# Editing a nanobody against an NADPH-dependent FMN reductase

The target is a bacterial NADPH-dependent FMN reductase.

Target sequence: MEKYTVFATSNREDNKTQIFAQKCSKILEEMKIENSVYYLEQLPNQLSGAKMYDYENSPVSEIVEKYINPVNKLIFVIPEYNGSFPGILKLFIDAVHPRNFKGKKAALIGVSSGRSGNVRGMDHLTAILQYLKVEVYHDKLPFSSIDALLTGDVLTHEKSIQLMTNQMLGFKNF

Starting nanobody, numbered sequentially along the chain: QVQLQESGGGLVQAGGSLRLSCAASGNIYPGFTRGWYRQAPGKEREFVAAISGKGTTNYADSVKGRFTISRDNAKNTVYLQMNSLKPEDTAVYYCASRDKEYWGQGTQVTVSS

This is the structural model for those sequences.
């Protein structure tokens, strides 16, 4: 029984990351893959300080038990903040014990309002995940100029949906 | 994997009130637009009401002034308060995401004379 977690890694108001995360989750559901989505904007207000590294009593311990420990496959949907992934994502990763990441597999989806598709942020995150002994799927999928791909709060651009579907099919077998 | 669950339907006399609930679970972002639709026997499914993430509402003409849509983002739940019900409101009421990728199973509302 294979279950995936999708992380929507923005914590800004009115961000578009959750749109791509929800579409990824819908694609997984159509593939009959059980999955959950965690929106990092839902993280506790206080992550820094000494309690962050008391993993049994950390602010994120329940999130780890629900969204990391029970799954082997993680998907990160990553907006471009200052040429990289969001700082809240690194803070979250630091709050999780390295053993909870070890042996996981990850796929990366970059999103940007500009032209980059957050390729730099996906590469930066890859280095971090590989240090933690996470296998990162080679098909890192960038989405550029994302406002043109949306209708309201829905990803409607058919080619983009096809690309994400192909990524998830490949990741299933990874 | 159930994503939308309606509740609150039932039998009510004309002029009465009901409150429908639609709880979202799993993958549905609480801030996305949600809507209510209804389908009477032998009719096509029709729009009733929608509410955006920021609280902007939209209603079908046939229900304006009688129905009120609201949301509780902490519970990831959307409500439809139905007042001054008429026999013409009898239908199965469905909750849906804006993109209509997710639908609930529906809840029956029956308004008797």
């Amino acid at each position: 029984m294979e279950k995936y977690t999708v992380f929507a890694t923005s914590n800004r108001e009115d961000n578009k990351t959750q749109i791509f995360a929800q579409k990824c989750s819908k694609i997984l559901e159509e593939m009959k893959i059980e999955n959950s989505v965690y929106y990092l904007e839902q993280l506790p207000n206080q992550l820094s300080g000494a309690k962050m590294y008391d993993y049994e009593n950390s602010p994120v311990s329940e999130i780890v038990e629900k969204y990391i420990n029970p799954v082997n496959k993680l998907i990160f949907v990553i907006p471009e903040y200052n040429g990289s992934f969001p700082g809240i994502l690194k803070l979250f990763i630091d709050a999780v014990h390295p053993r909870n990441f070890k042996g996981k597999k990850a796929a990366l989806i970059g999103v940007s309002s500009g032209r980059s598709g957050n390729v730099r942020g996906m590469d930066h995150l890859t280095a971090i995940l590989q240090y933690l002994k996470v296998e990162v799927y080679h098909d890192k999928l960038p989405f550029s100029s994302i406002d043109a791909l949306l209708t309201g709060d829905v990803l409607t651009h058919e080619k983009s949906i096809q690309l994400m579907t192909n990524q998830m099919l490949g990741f299933k077998n990874f | 994997q159930v994503q939308l669950q309606e509740s609150g339907g039932g039998l009510v006399q004309a002029g009465g009130s009901l409150r429908l609930s639609c709880a979202a679970s799993g993958n549905i972002y609480p801030g996305f637009t949600r809507g209510w639709y209804r389908q009477a026997p032998g009719k096509e499914r029709e729009f009733v009401a929608a509410i955006s993430g920021k609280g902007t509402t939209n209603y079908a003409d046939s229900v304006k002034g009688r129905f009120t849509i609201s949301r509780d983002n902490a519970k990831n739940t959307v409500y439809l308060q139905m007042n001054s019900l008429k026999p013409e409101d009898t239908a199965v009421y469905y909750c849906a995401s804006r993109d209509k990728e997710y639908w609930g199973q529906g809840t029956q509302v029956t308004v008797s004379s």

All structures and binding outcomes here are computed predictions, and none has been measured in an experiment.

1. The starting binder has no reliable modelled position on the target, so its CDR1 residue N27 has no known partners. What happens when N27L makes this polar side chain hydrophobic? Predicted affinity decreases. The variant also fails to settle on the target, leaving no contacts to explain the difference, and the starting sequence remains the working design.

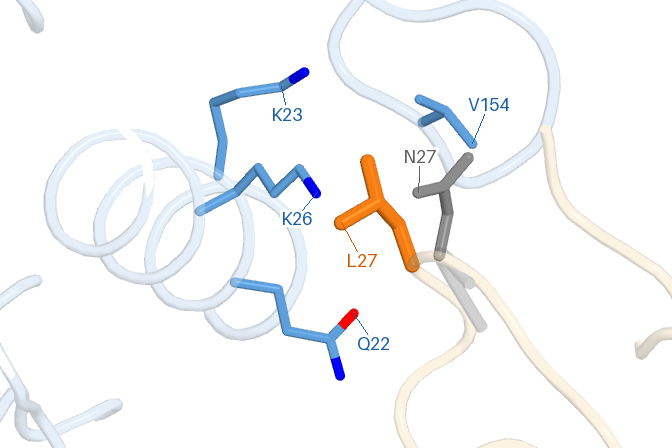
N27L near target Q22, K23, K26 and V154, with the old binder laid onto the new pose; in the close-ups the old side chain is gray, the new one orange and target residues blue. Dashes in these pictures mark polar contacts in a single prediction; some don't hold up in repeat predictions, and the text doesn't count them.

2. Binder R98, in CDR3, likewise has no contacts that can be assigned. What does R98G do by removing its long, positive side chain? Predicted affinity increases greatly, and this becomes the working design. The binder now takes up a defined position, with G98 just brushing target loop residues D153 and V154. Since glycine offers so little contact, the gain probably comes from removing an obstructive side chain or letting CDR3 bend differently.

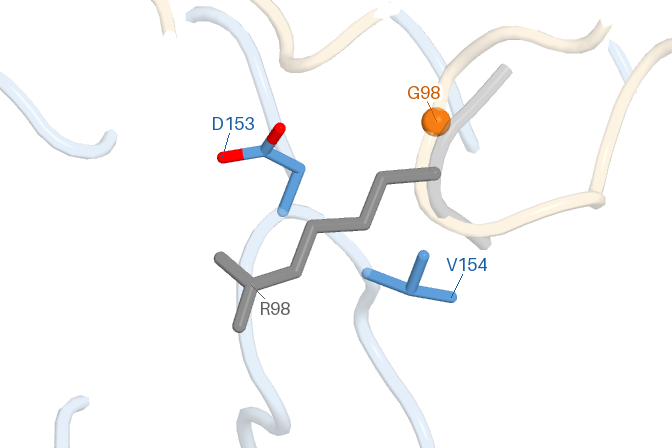
R98G beside target D153 and V154, with the old binder laid onto the new pose.

3. Binder P30 in CDR1 grazes target Q42, while binder D99 in CDR3 hydrogen-bonds to the backbone of target D153, close to that residue's negative charge. How do P30R and D99E fare together? Predicted affinity increases, and both edits are carried forward. R30 still only grazes Q42. E99 trades the hydrogen bond for packing against target G152 and V154, with the like charges still close, and binder N27 and Y102 lose hydrogen bonds to target Q22. The longer glutamate may fit the loop better, or replacing proline may relax CDR1, but the step cannot separate the two.

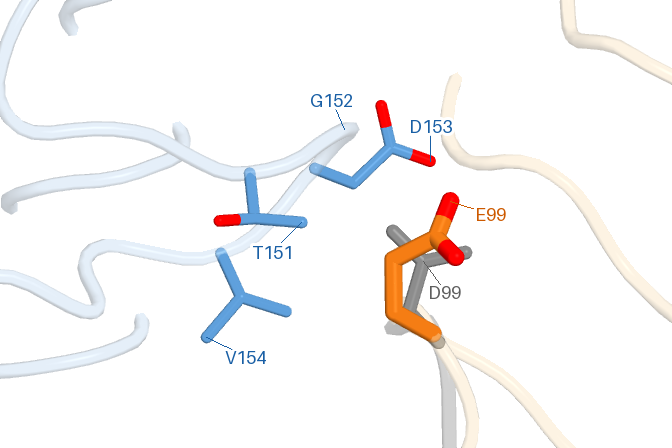
D99E beside target T151, G152, D153 and V154.

4. Binder N27 now lies along a target strand, hydrogen-bonding to the backbone of N35 and V37, packing on S36 and V37, and bonding to Y39 through its own backbone. What is the effect of N27H? Predicted affinity decreases, so asparagine stays. Histidine keeps the bonds to N35 and Y39 and still rests on V37, but loses the V37 hydrogen bond and the S36 contact. A small amide, which can both donate and accept hydrogen bonds, seems to match this strand better than a ring.

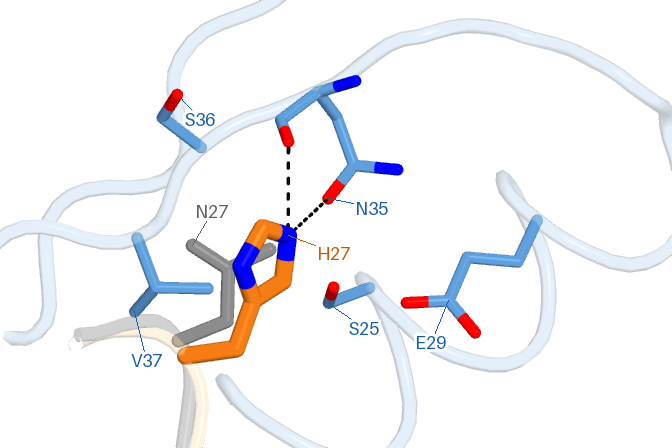
N27H with target S25, E29, N35, S36 and V37.

5. Binder Y29 in CDR1 packs against target Q18, Y39 and E41, hydrogen-bonds to E41, and uses its backbone to bond with Q22 and Y39. What follows from Y29P? There is a large decrease in predicted affinity, and the edit is dropped. The model can no longer place the binder with confidence. Proline removes the aromatic ring, the hydroxyl and the backbone NH while constraining the loop, and any of these changes could undo an anchor between the target's helix and strand.

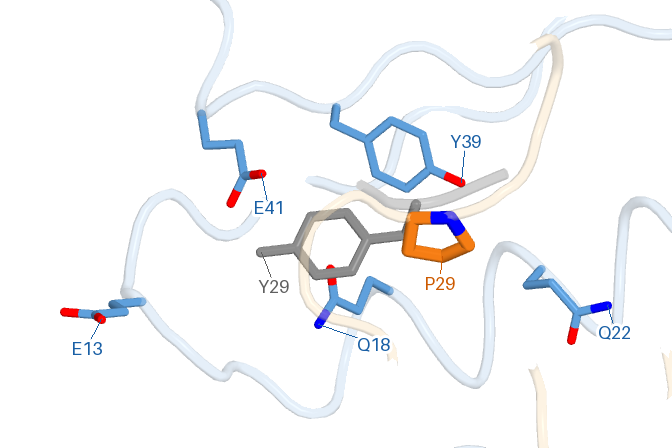
Y29P with target E13, Q18, Q22, Y39 and E41.

6. In CDR2, binder K54 makes only glancing contact with target loop residue D14. Does K54H make a difference? Predicted affinity is essentially unchanged, and the working design keeps lysine. H54 has no lasting contact with the target. A positive charge near an aspartate looks useful, but this peripheral pairing apparently contributes little.

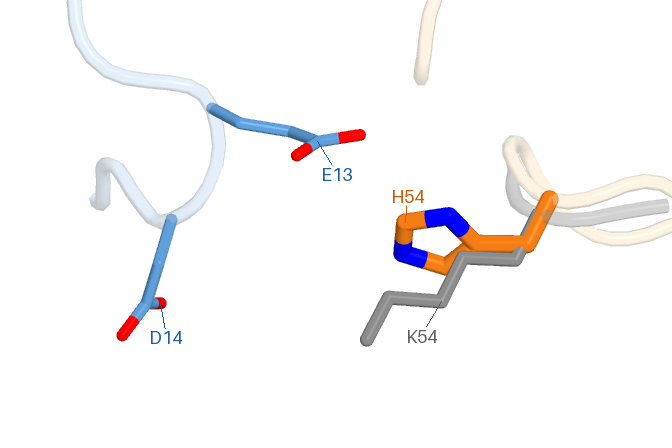
K54H near target E13 and D14.

7. Binder I28 in CDR1 lightly touches target Q22 and Y39, and binder Y102 in CDR3 packs on target helix residues Q22 and K26. What comes of combining I28V with Y102G? Predicted affinity decreases sharply, and neither edit is kept. V28 retains the light contacts, whereas G102 makes no stable ones. Elsewhere, binder N27 gains a hydrogen bond to target N35 and binder E99 is no longer close to the charge of target D153, but these shifts do not compensate. Losing the ring that covered the helix is the likelier cause, although the edits are not tested apart.

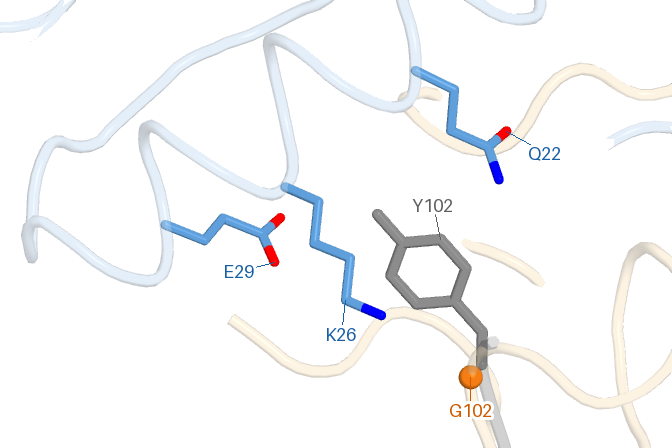
Y102G with target Q22, K26 and E29.

8. Binder E101 in CDR3 forms a salt bridge with target K23 and packs on K26 and V154, while binder I28 sits loosely by target Q22 and Y39. How does the design respond to I28N with E101K? The pair brings a large decrease in predicted affinity and is discarded. No dependable binding position remains. A lysine facing two target lysines would plausibly turn attraction into repulsion, though making position 28 polar could also disturb CDR1.

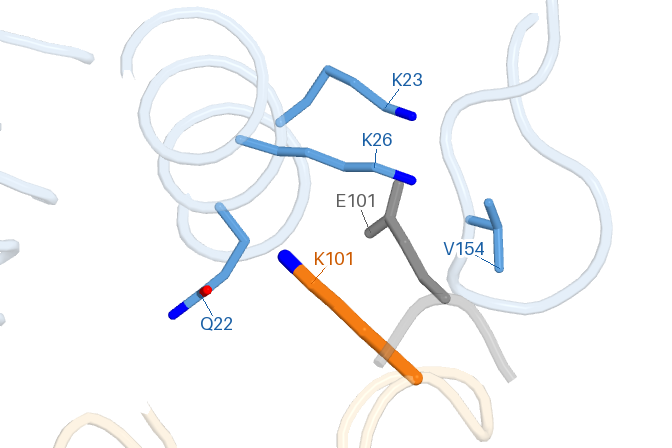
E101K with target Q22, K23, K26 and V154.

9. In CDR1, binder F32 packs against target Q18, I19, Q22 and D153, and the backbone of binder T33 hydrogen-bonds to D153. What do F32Y and T33A do? Predicted affinity decreases, leaving the working design as it is. Y32 keeps the packing and adds a hydrogen bond to the backbone of Q18, A33 keeps the backbone bond, and binder Y102 regains a hydrogen bond to target Q22. These contacts do not explain the decrease, and they show that extra hydrogen bonds need not raise predicted affinity.

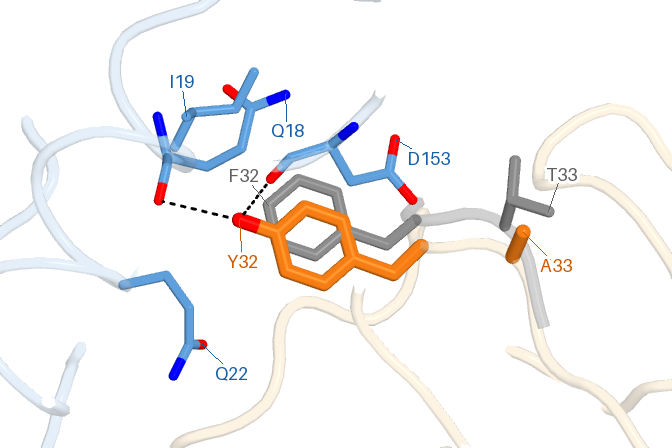
F32Y and T33A with target Q18, I19, Q22 and D153.

10. The working design still has F32 between the target's helix and D153, and T33 bonded to D153 through its backbone. What do F32K and T33N do? Predicted affinity increases, and both edits join the working design. K32 gives up the contact with target I19 but still packs on Q22 and D153, and it hydrogen-bonds to Q18 and the backbone of D153. N33 keeps the backbone bond and adds packing on D153, while binder N27 recovers its backbone bond to target Q22. A flexible, positive side chain and a neighboring amide plausibly suit this polar, acidic patch, though the credit belongs to the pair.

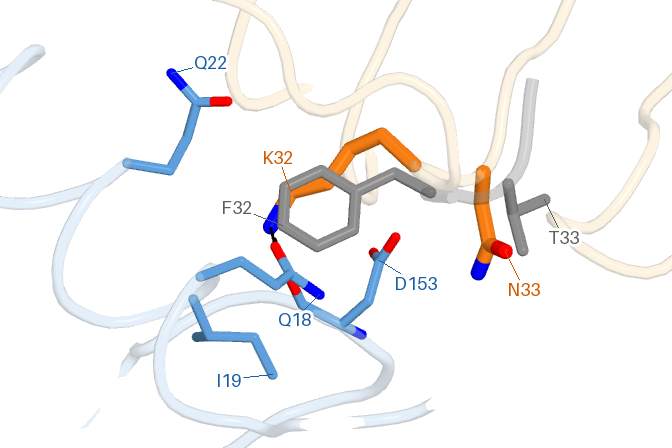
F32K and T33N with target Q18, I19, Q22 and D153.

11. Binder N58 in CDR2 has no persistent contact with the target. What does N58T change? Predicted affinity stays about level, and the edit is not adopted. T58 makes no persistent contact either, so the exchange of small polar residues probably goes unnoticed at the interface.

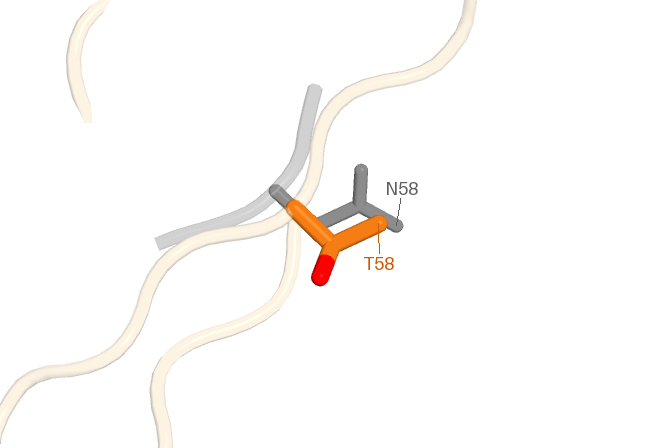
N58T, with no target residue close enough to be drawn.

12. Binder R34 in CDR1 makes no stable target contact, and binder E99 packs on target V154 near the like charge of D153. How do R34K and E99D, both of which preserve charge, fare? Predicted affinity holds roughly steady, so the working design keeps R34 and E99. K34 also stays out of contact, and the shorter D99 only skims target T151, D153 and V154. Unless the edits offset each other, glutamate's packing matters little here, which cautions against crediting D99E alone for step 3.

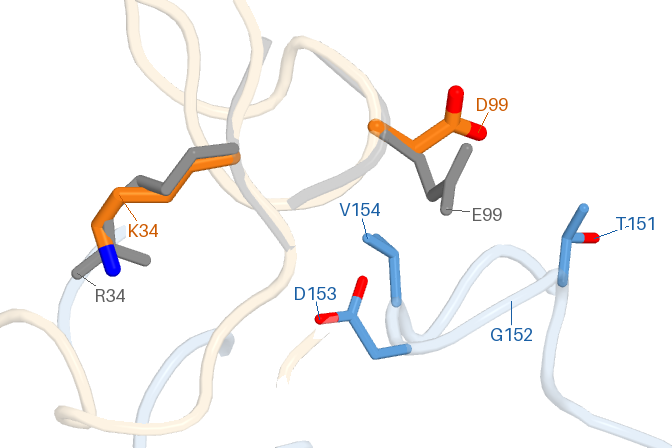
E99D and R34K, with target T151, G152, D153 and V154.

13. Binder G26 in CDR1 just reaches target V37 and Y39, and binder Y102 lies against target Q22 and K26. What is the result of G26I with Y102M? Predicted affinity decreases steeply, and both edits are set aside. The binder's placement becomes uncertain. Isoleucine may crowd the strand or restrict a turn that glycine allows, and methionine may be a poor substitute for a flat ring. The latter would agree with step 7, but there too Y102 changes alongside another residue.

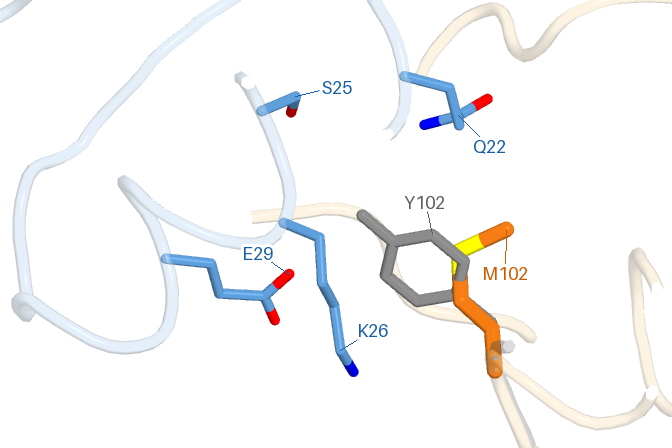
Y102M with target Q22, S25, K26 and E29, the variant laid onto the earlier design's pose.

14. Binder E101 forms its salt bridge with target K23 and now bonds to K26 through its backbone, while binder E99 rests on target V154 near D153. What happens with E99D and E101K? A large decrease in predicted affinity follows, and the working design is unchanged. The model finds no convincing arrangement for the complex. Because E99D is tolerated in step 12 and E101K also features in the decrease at step 8, charge reversal beside the target's lysines is the most likely cause.

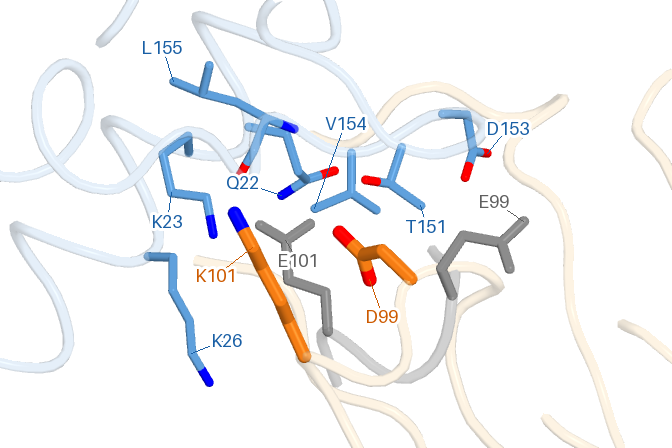
E101K and E99D with target Q22, K23, K26, T151, D153, V154 and L155, the variant laid onto the earlier design's pose.

15. Binder N27 hydrogen-bonds to the backbone of target N35 and V37, packs on S36 and V37, and bonds through its own backbone to Q22 and Y39. Binder R30 only grazes target Q42. How do N27T and R30N fare? Predicted affinity decreases markedly, so neither is retained. The binder loses its defined position. Threonine lacks the amide that appears to fit the strand, consistent with the decreases for leucine and histidine, but the loss of R30 may contribute too.

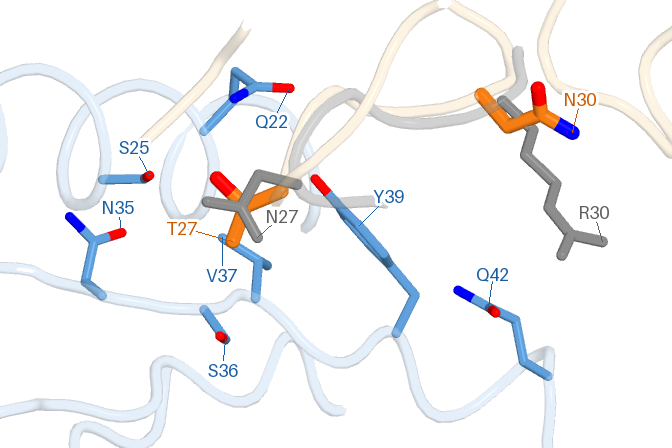
N27T and R30N with target Q22, S25, N35, S36, V37, Y39 and Q42, the variant laid onto the earlier design's pose.

16. Binder I28 has slight contact with target Q22 and Y39, and binder E99 packs on target V154 with its negative charge near D153. What do I28Y and E99K produce? The decrease in predicted affinity is large, and the edits are dropped. With no trustworthy placement, there is no evidence that K99 pairs with D153. Tyrosine may be too bulky between binder N27 and Y29, or lysine may be unwelcome near the target's positive helix, and this step cannot tell which.

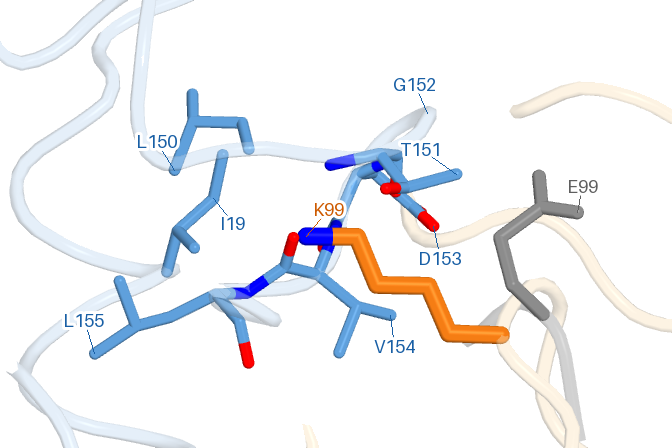
E99K with target I19, L150, T151, G152, D153, V154 and L155, the variant laid onto the earlier design's pose.

17. Binder R30 brushes target Q42, while binder E101 pairs with target K23 and bonds to K26 through its backbone. What is the effect of R30S with E101Q? Predicted affinity decreases greatly, and the working design keeps both original residues. Again the binder cannot be placed reliably. Glutamine has nearly glutamate's shape without its charge, which suggests that the salt bridge matters. However, R30 is also replaced in step 15, so it may do more than its faint contact implies.

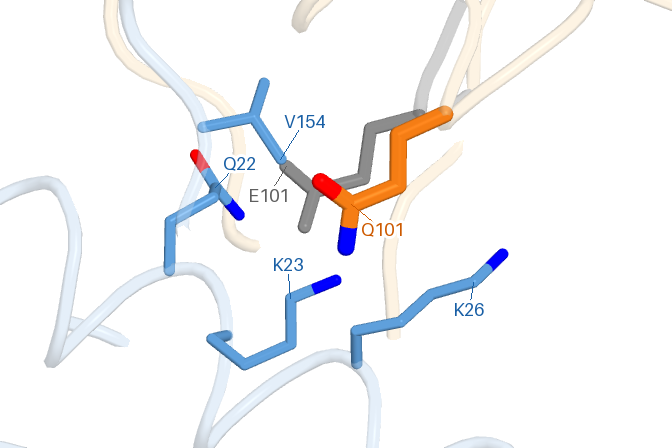
E101Q with target Q22, K23, K26 and V154, the variant laid onto the earlier design's pose.

The best design overall is the one from step 10, carrying P30R, F32K, T33N, R98G and D99E. Its predicted affinity is far higher than that of the starting nanobody, and its interface is modelled with confidence.

Final sequence: QVQLQESGGGLVQAGGSLRLSCAASGNIYRGKNRGWYRQAPGKEREFVAAISGKGTTNYADSVKGRFTISRDNAKNTVYLQMNSLKPEDTAVYYCASGEKEYWGQGTQVTVSS

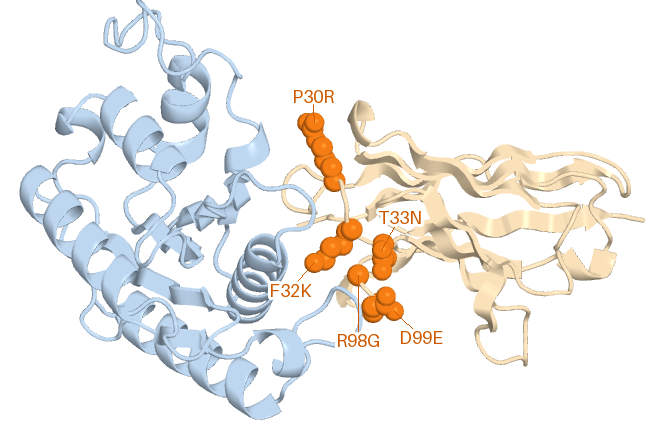
The whole final complex, with the target pale blue, the binder pale orange and the side chains that differ from the start as orange spheres.

The predictions favor a binder that uses CDR1 and CDR3 to span the target's Q18–K26 helix, N35–Y39 strand and D153–V154 loop. On the binder, they favor a small amide at 27 to hydrogen-bond along the strand, and tyrosine at 29 to pack between helix and strand and reach target E41. Lysine at 32 and asparagine at 33, taken together, suit target Q18 and D153. In CDR3 they favor glycine over arginine at 98, an acid at 101 facing target K23, and an aromatic ring at 102 against target Q22 and K26, with the last two inferred from paired edits. Either acid appears acceptable at 99. Binder 54 and 58 tolerate the substitutions tried, even though K54 forms a salt bridge with target D14 in the final model.

The predictions weigh against replacing binder N27, putting proline at 29, and removing or reversing the charge at 101. Replacements of binder G26, I28 and R30 also call for caution: these residues hardly touch the target, yet every such replacement, always made alongside another edit, comes with a large decrease in predicted affinity.